Biochemist: The residue that stands out at this site is a tryptophan on one of the target's helices. The target is a phosphoglycerate mutase family protein from Bacillota, and the binder is a 71-residue minibinder. A structure prediction model produces both the structures and the binding outcomes discussed here; none of them is a laboratory measurement.
Target sequence: MIYLMRHGADPDNRFGGWSGNGLTETGRLELHWAKHKLSDKGITSIYSSDLKRAKETAEIVADSLSLDIIYLPQFREVNNGLLAGMEKSEAFEKYPGKYWRKLAWTETWPGGESPEQFFFRIKGSWCDFKKQVGKRNALLVAHGGVINVILCLENGIAYTNKQTHFQIKDAGIVELDV
Starting binder, the first parent sequence: MILKFKSADGRHEVELKAEDGVSLEDVLEDFDEVFEENPDAVDVDDDDELEFKTKNVTIKIKGNKKDGTEN

Predicted starting complex, target first:
Amino acid sequence: MIYLMRHGADPDNRFGGWSGNGLTETGRLELHWAKHKLSDKGITSIYSSDLKRAKETAEIVADSLSLDIIYLPQFREVNNGLLAGMEKSEAFEKYPGKYWRKLAWTETWPGGESPEQFFFRIKGSWCDFKKQVGKRNALLVAHGGVINVILCLENGIAYTNKQTHFQIKDAGIVELDV
Amino acid sequence: MILKFKSADGRHEVELKAEDGVSLEDVLEDFDEVFEENPDAVDVDDDDELEFKTKNVTIKIKGNKKDGTEN
Repeated sequence: MIYLMRHGADPDNRFGGWSGNGLTETGRLELHWAKHKLSDKGITSIYSSDLKRAKETAEIVADSLSLDIIYLPQFREVNNGLLAGMEKSEAFEKYPGKYWRKLAWTETWPGGESPEQFFFRIKGSWCDFKKQVGKRNALLVAHGGVINVILCLENGIAYTNKQTHFQIKDAGIVELDV
Repeated sequence: MILKFKSADGRHEVELKAEDGVSLEDVLEDFDEVFEENPDAVDVDDDDELEFKTKNVTIKIKGNKKDGTEN
């Protein structure tokens, strides 16, 4: 079993991606609720994106499960380059019309990655991760965009940045029998 | 301090109330102790409500029916 967990709530007035922002107070509280949903799943290993909001989420869960965390930067959210962590009002002024859903497949964020690069990074990372985990029950703490790609892959759905097929809420948990 | 959230699956609403000056860390510690002592509190039944009073906080946990029209 692999369990996918989206990080807890972070500030919604800023771009995410490779942002350095951490969890809100409500995000931390919700994780102290959600961690109890994992106590009886037989999880023996915890993996996480190394972005601050994922790191803080993984720390709360790992403390509850008494497990160490292995950080995997290949599972970071989309690299949105110069927009990372930028206040949305400032980003709209500096980069008008630059939205994830508006990028062409091979068009990059300024200083960042394209939908194509993001997709193939997550596809390759997920393939390697499944081999690394083997038969163990593992938790992967990651991001909404990352989890959507993984679920598209596992369900045979073609990924596109133009549509989100699998929406997962902050602190949400998905179980995969892989 | 008043903190509120709806669980990610929409099945529960949680509210914490603490007096001014209580730290977030103290609130979270008391919250965790409630679940250590009452592990079934994560599964409060539909339309039921539990209330816990601790040293630093009052915690209310409400079970909700899954609402809305199915597609």
How does the starting binder meet that tryptophan?

Structural biologist: It is Trp33 of the target, and the binder surrounds it with Phe5, Ser7, His12, Val14, Phe31, Phe35 and Ile61. Next to it lies the target's Leu29, touched by the binder's Leu3, Phe5, Leu16, Leu28 and Phe31. Charged and polar residues surround this greasy center: the target's Glu25, Glu30, His32, Lys35, His36 and Lys37. The binder's Asp32 forms a salt bridge with Lys35, and its Asp43 forms one with Lys37.

Biochemist: Take leucine 28 to glutamine first. Leu28 sits on the binder's first helix, against the target's Leu29 and His32. What does a polar side chain of similar size do there?

Structural biologist: This variant is expected to be a weaker binder, so the parent sequence stays as it is. Gln28 settles into no clear position in the model. Probably an uncharged polar group is a poor replacement for a greasy one beside Leu29.

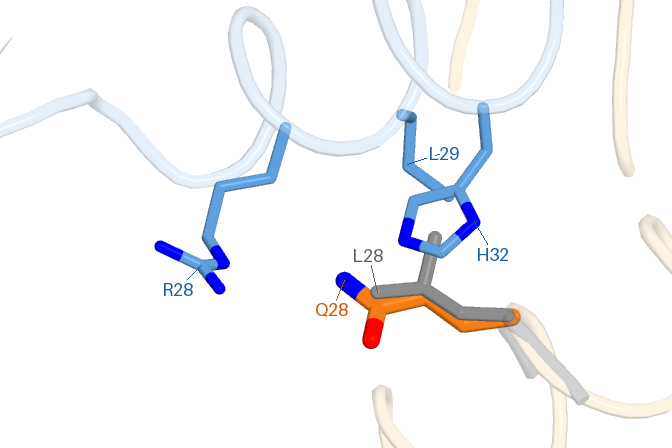
Leucine 28 to glutamine, with the old side chain in gray, the new one in orange and the target's Arg28, Leu29 and His32 in blue. In every panel, a dashed line is a polar contact in that particular model; the discussion ignores those that don't recur across predictions.

Biochemist: Next, valine 42 to leucine. Val42 is in a binder loop, where its backbone hydrogen-bonds to the target's Lys37. Its side chain has no listed contact.

Structural biologist: Computed binding goes up by a wide margin, and Leu42 joins the parent sequence. The backbone hydrogen bond remains, and the longer side chain now lies against the target's Trp33 and His36. Leu28 also gains contact with the target's Arg28, while Asp43 loses its salt bridge with Lys37. The likely reason is the added greasy contact with Trp33.

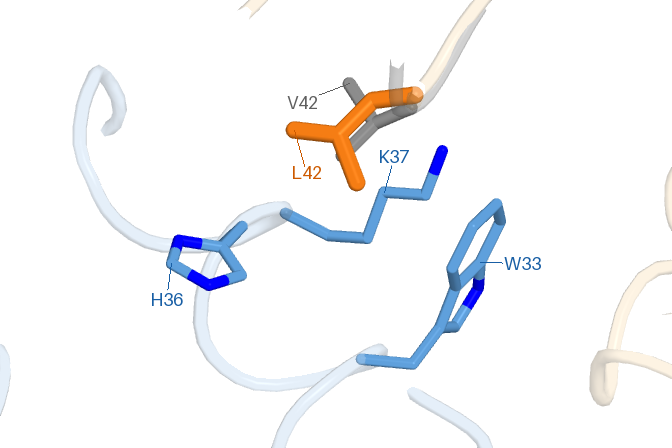
Valine 42 to leucine, with the target's Trp33, His36 and Lys37.

Biochemist: Now a double variant: leucine 16 to alanine and glutamate 33 to lysine. Leu16, on the second strand, touches the target's Leu29. The binder's Glu33, on the helix, has no steady contact.

Structural biologist: The pair ranks higher than the parent sequence, and both substitutions are carried forward. Ala16 still touches Leu29, Lys33 finds no steady partner, and Leu3 gains contact with the target's Glu25. These contacts don't account for the gain, and nothing here shows which substitution matters.

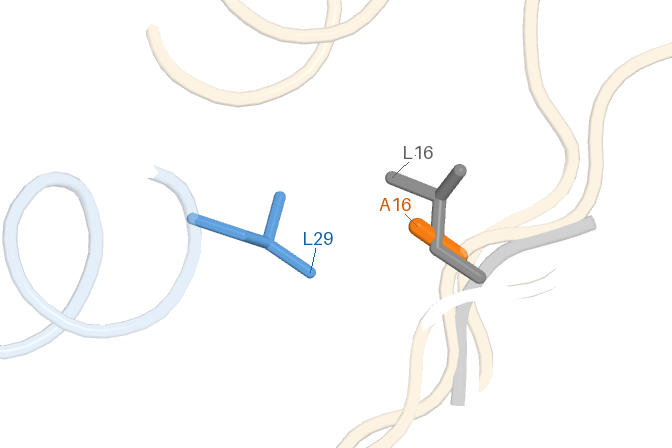
Leucine 16 to alanine, with the target's Leu29.

Biochemist: Consider alanine 8 to lysine. Ala8 is in a loop, lightly touching the target's Glu30, Lys169, Asp170, Ala171 and Gly172. Two of those are acidic, so a lysine might find a partner.

Structural biologist: It does find one, yet predicted affinity falls sharply and the parent sequence keeps Ala8. Lys8 forms a salt bridge with Glu30, lies against Lys169 and Asp170, and its backbone hydrogen-bonds to Lys169. The contacts alone would suggest a gain. Perhaps a long, charged side chain is simply too much for this spot.

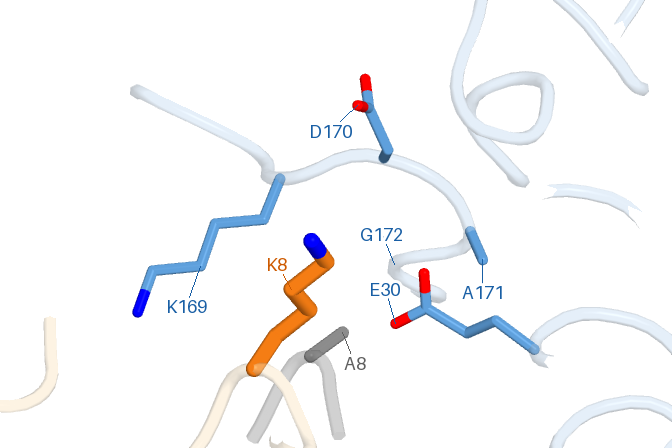
Alanine 8 to lysine, with the target's Glu30, Lys169, Asp170, Ala171 and Gly172.

Biochemist: What about phenylalanine 5 to tryptophan? Phe5, on the first strand, touches the target's Leu29, Glu30 and Trp33. The substitution keeps an aromatic ring but makes it larger.

Structural biologist: The change is computed to be strongly unfavorable, so Phe5 stays. Trp5 still meets Glu30 and Trp33, but it trades Leu29 for Thr26, and the binder's Ala16 loses Leu29 too. The bigger ring seems too bulky to keep the contacts around Leu29.

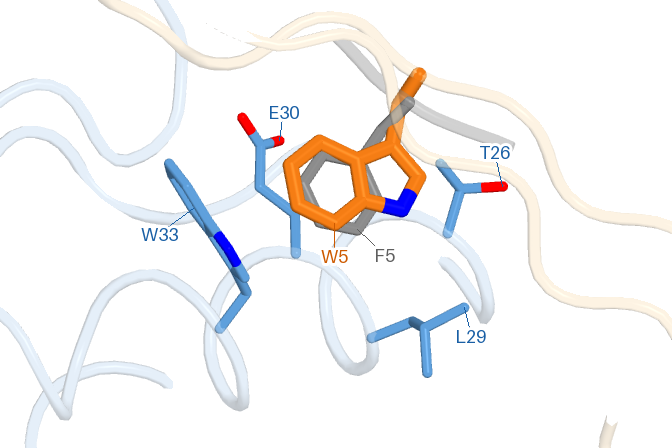
Phenylalanine 5 to tryptophan, with the target's Thr26, Leu29, Glu30 and Trp33.

Biochemist: Another pair: lysine 6 to glutamate and alanine 16 to glycine. Lys6, on the first strand, only grazes the target's Glu30, while Ala16 rests on Leu29.

Structural biologist: Together they are expected to make a weaker binder, and neither is kept. Glu6 gains a salt bridge with the target's Lys169, and the binder's Asp32 and Glu36 both pick up contacts with His36. Against that, Gly16 has only a slight touch on Leu29, and Phe31 and Ile61 lose Trp33. The lost greasy contact may outweigh the polar gains, though the two substitutions can't be judged separately.

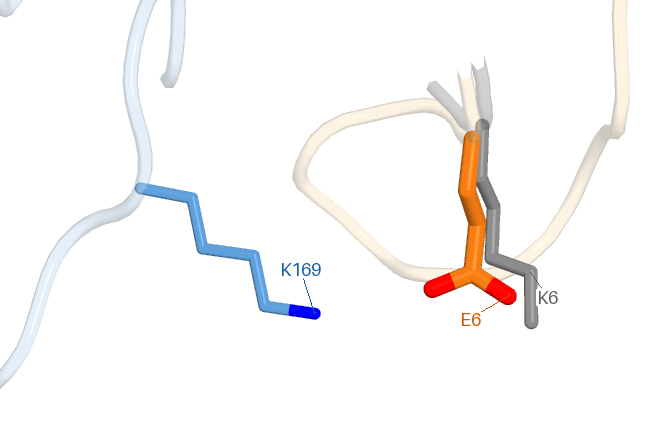
Lysine 6 to glutamate, with the target's Lys169.

Biochemist: Then phenylalanine 35 to leucine with asparagine 64 to valine. Phe35, on the helix, touches the target's Trp33 and His36. Asn64, in a loop, has no steady contact.

Structural biologist: Predicted affinity rises, and both substitutions enter the parent sequence. Leu35 touches the same two residues as Phe35 did, and Val64 still touches nothing steadily. The contacts leave the gain unexplained, and the credit can't be divided. What can be said is that a smaller, non-aromatic side chain is tolerated at position 35 in this pairing.

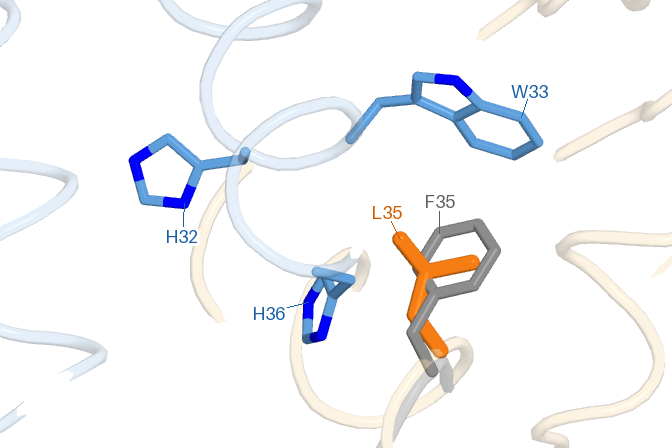
Phenylalanine 35 to leucine, with the target's His32, Trp33 and His36.

Biochemist: Back to position 5, with phenylalanine 5 to alanine, alongside asparagine 71 to glutamine. Phe5 still touches Leu29, Glu30 and Trp33, and Asn71, near the chain's end, grazes the target's Gln167.

Structural biologist: This variant ranks lower, and the parent sequence is unchanged. Ala5 keeps Leu29 and Glu30 but no longer reaches Trp33, and Gln71 has no steady contact. Leu3 and Ala16 lose Leu29, while Val14 gains it and Asp32 adds a hydrogen bond to His36. The small side chain at position 5 probably leaves Trp33 less covered, but the pairing blurs the verdict.

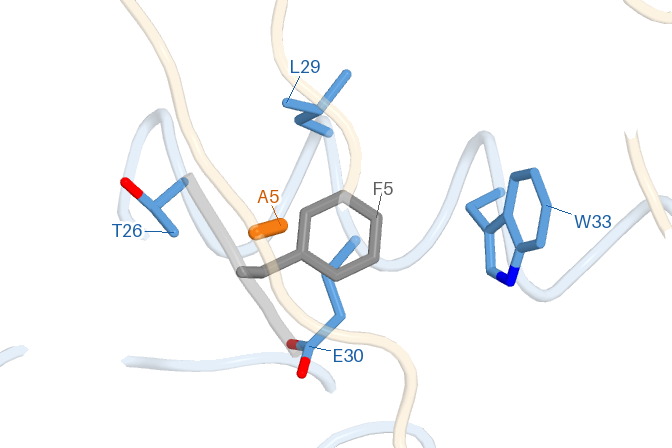
Phenylalanine 5 to alanine, with the target's Thr26, Leu29, Glu30 and Trp33.

Biochemist: Now leucine 3 to arginine together with alanine 16 to tyrosine. Leu3, on the first strand, touches the target's Glu25 and Leu29, and Ala16 touches Leu29. Arginine beside a glutamate sounds sensible.

Structural biologist: The charge pair does form, between Arg3 and Glu25, but the double variant is expected to be a much weaker binder and is dropped. Arg3 gives up Leu29, and so does Phe31, although Tyr16 stays on it and Leu24 reaches it. Asp9 also gains a salt bridge with the target's Lys37. A charged group may be a poor substitute for a greasy one near Leu29, but the bulk of Tyr16 could equally be at fault.

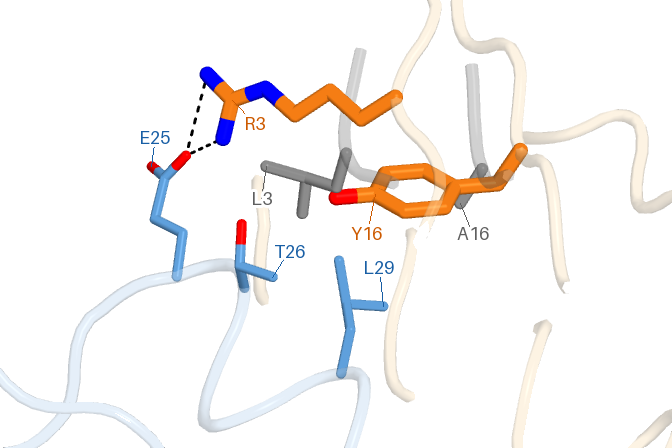
Leucine 3 to arginine and alanine 16 to tyrosine, with the target's Glu25, Thr26 and Leu29.

Biochemist: The next pair is alanine 8 to serine and aspartate 32 to methionine. Ala8 has its light contacts in the loop. The binder's Asp32, on the helix, hydrogen-bonds to the target's His32 and forms a salt bridge with Lys35.

Structural biologist: Computed binding goes down a long way, and the parent sequence retains both original residues. Ser8 has the same light contacts as Ala8. Met32 still touches His32 but has lost the hydrogen bond and the salt bridge. Losing the negative charge opposite Lys35 is a plausible cause, though serine's share is unknown.

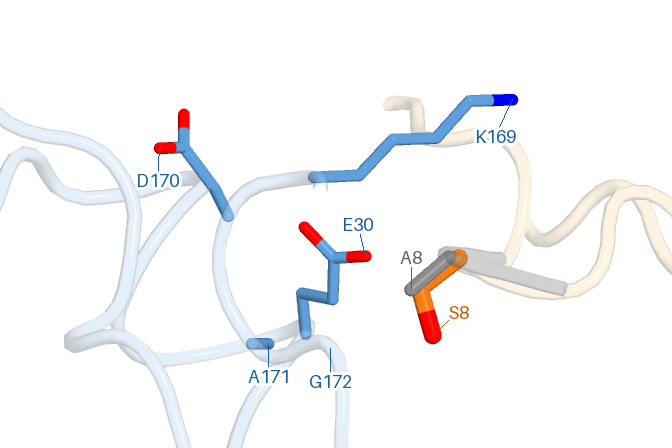
Alanine 8 to serine, with the target's Glu30, Lys169, Asp170, Ala171 and Gly172.

Biochemist: Try phenylalanine 5 to valine with leucine 28 to glutamine. Phe5 has its usual three partners, and Leu28 now touches the target's Arg28, Leu29 and His32.

Structural biologist: The combination is computed to be highly unfavorable, so neither is adopted. Val5 touches Thr26, Leu29 and Glu30 but not Trp33. This time Gln28 does settle, hydrogen-bonding to His32, but it loses Arg28 and Leu29. Asp9 gains a salt bridge with Lys37, and Asp32 a hydrogen bond to His36. Less greasy contact at both positions is the likely reason, with the shares unresolved.

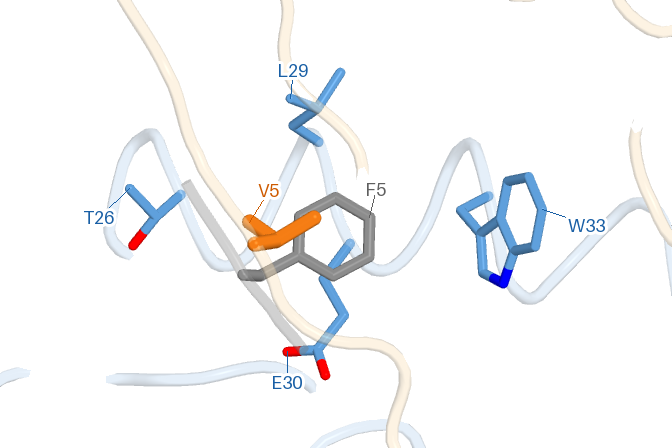
Phenylalanine 5 to valine, with the target's Thr26, Leu29, Glu30 and Trp33.

Biochemist: And leucine 42 to tyrosine? Leu42 lies against the target's Trp33 and His36. Tyrosine adds a ring and a hydroxyl.

Structural biologist: Predicted affinity is essentially unchanged, so the parent sequence keeps Leu42. Tyr42 holds both contacts, adds Lys37, and its side chain hydrogen-bonds to the backbone of Trp33. Asp9 pairs with Lys37, and Asp32 and Glu36 gain contacts with His36. It seems either large side chain can cover Trp33 here, and the extra polar contacts bring no predicted gain.

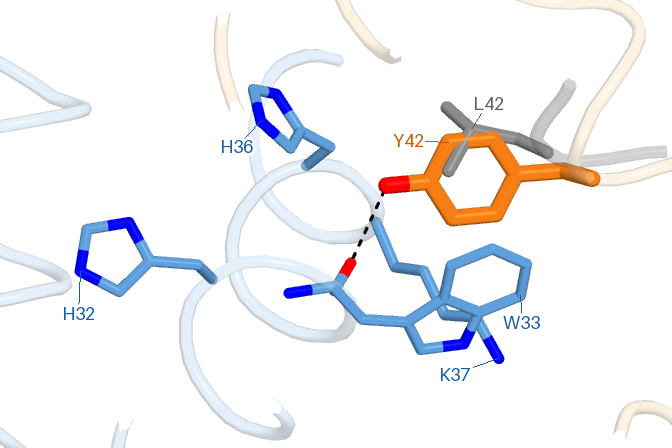
Leucine 42 to tyrosine, with the target's His32, Trp33, His36 and Lys37.

Biochemist: Position 5 again, this time alone: phenylalanine 5 to leucine. The ring on Leu29, Glu30 and Trp33 gives way to a greasy side chain without one.

Structural biologist: It is expected to be a weaker binder, and Phe5 remains. Leu5 keeps Leu29 and Glu30 but loses Trp33. Being greasy is apparently not enough; the aromatic ring seems to matter for meeting Trp33.

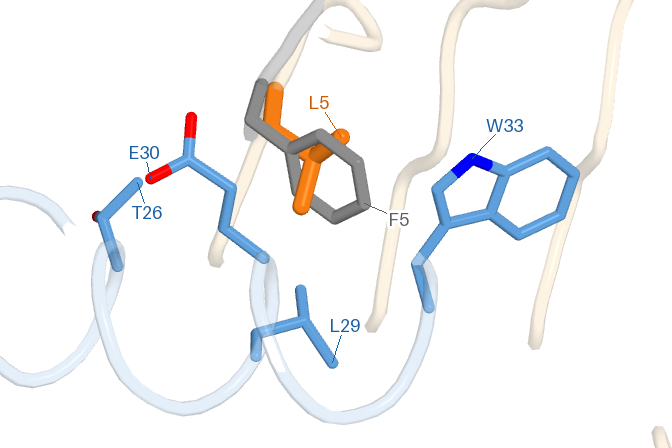
Phenylalanine 5 to leucine, with the target's Thr26, Leu29, Glu30 and Trp33.

Biochemist: Histidine 12 to leucine is next. His12, on the second strand, touches Trp33.

Structural biologist: The variant ranks lower, and His12 stays. Leu12 still touches Trp33, but Val14, Leu42 and Ile61 all lose it. Ala8's backbone gains a hydrogen bond to Glu30, and Asp9 a salt bridge with Lys37. The thinner cover over Trp33 probably explains the drop.

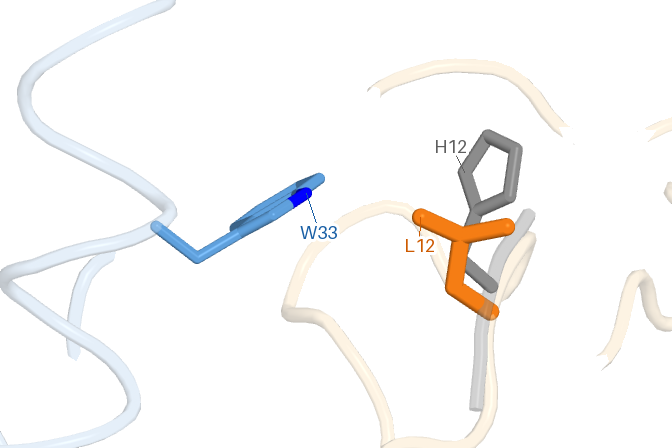
Histidine 12 to leucine, with the target's Trp33.

Biochemist: Finally, alanine 8 to arginine, replacing that lightly touching loop residue with a long, positively charged one.

Structural biologist: This is computed to be very unfavorable, and Ala8 is retained. Arg8 lies against the target's Gly172 and Ile173, its backbone hydrogen-bonds to Lys169, and Asp32 and Glu36 gain contacts with His36. As with lysine, new contacts come with a large predicted loss, which again hints that a long, charged side chain doesn't suit this spot.

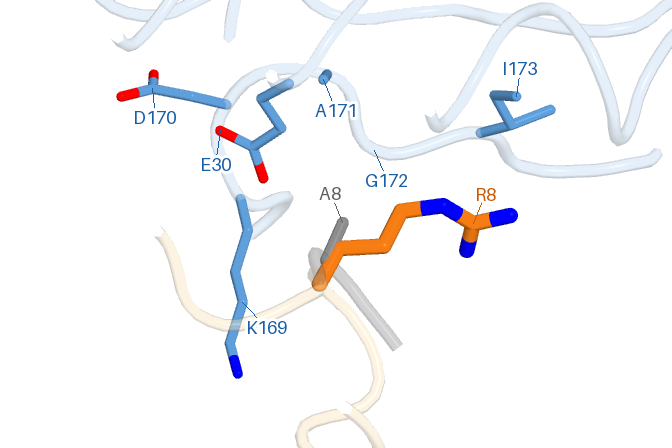
Alanine 8 to arginine, with the target's Glu30, Lys169, Asp170, Ala171, Gly172 and Ile173.

Biochemist: So which sequence stands at the end?

Structural biologist: The parent sequence carrying Leu42, Ala16, Lys33, Leu35 and Val64, which is predicted to bind far more strongly than the starting binder.
Final binder: MILKFKSADGRHEVEAKAEDGVSLEDVLEDFDKVLEENPDALDVDDDDELEFKTKNVTIKIKGVKKDGTEN

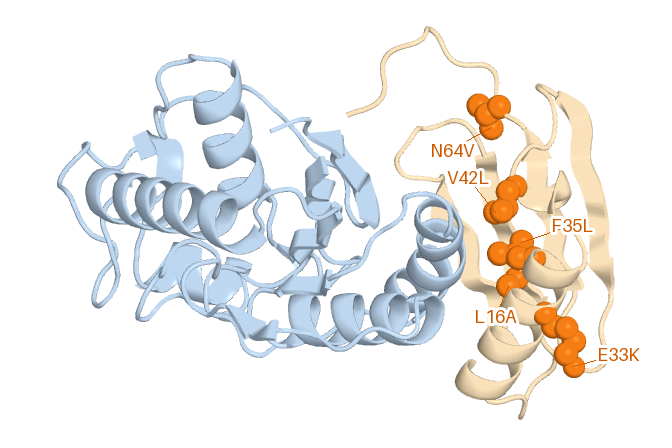
The whole final complex, with the target in pale blue, the binder in pale orange and the side chains that differ from the start as orange spheres.

Biochemist: What does this target want from a binder, then?

Structural biologist: Above all, the predictions favor close greasy cover over Trp33 and Leu29. Position 5 wants phenylalanine: tryptophan and leucine each rank lower alone, and alanine and valine do so in pairs. Position 42 wants a large side chain that reaches Trp33, with leucine and tyrosine about equal and valine much worse than leucine. Leucine suits position 28 better than glutamine, and histidine suits position 12 better than leucine.

Biochemist: And where is the advice less certain?

Structural biologist: Wherever substitutions came together. Alanine at 16 and leucine at 35 both arrive in favorable pairs, while glycine and tyrosine at 16 appear only in unfavorable ones. Keeping leucine at 3 and aspartate at 32, opposite Lys35, looks prudent but isn't tested in isolation. At position 8 the predictions favor a small alanine and warn against lysine and arginine; serine is unresolved. The broader caution is that a new salt bridge or hydrogen bond doesn't guarantee a better prediction, least of all when greasy contact with Trp33 or Leu29 is lost.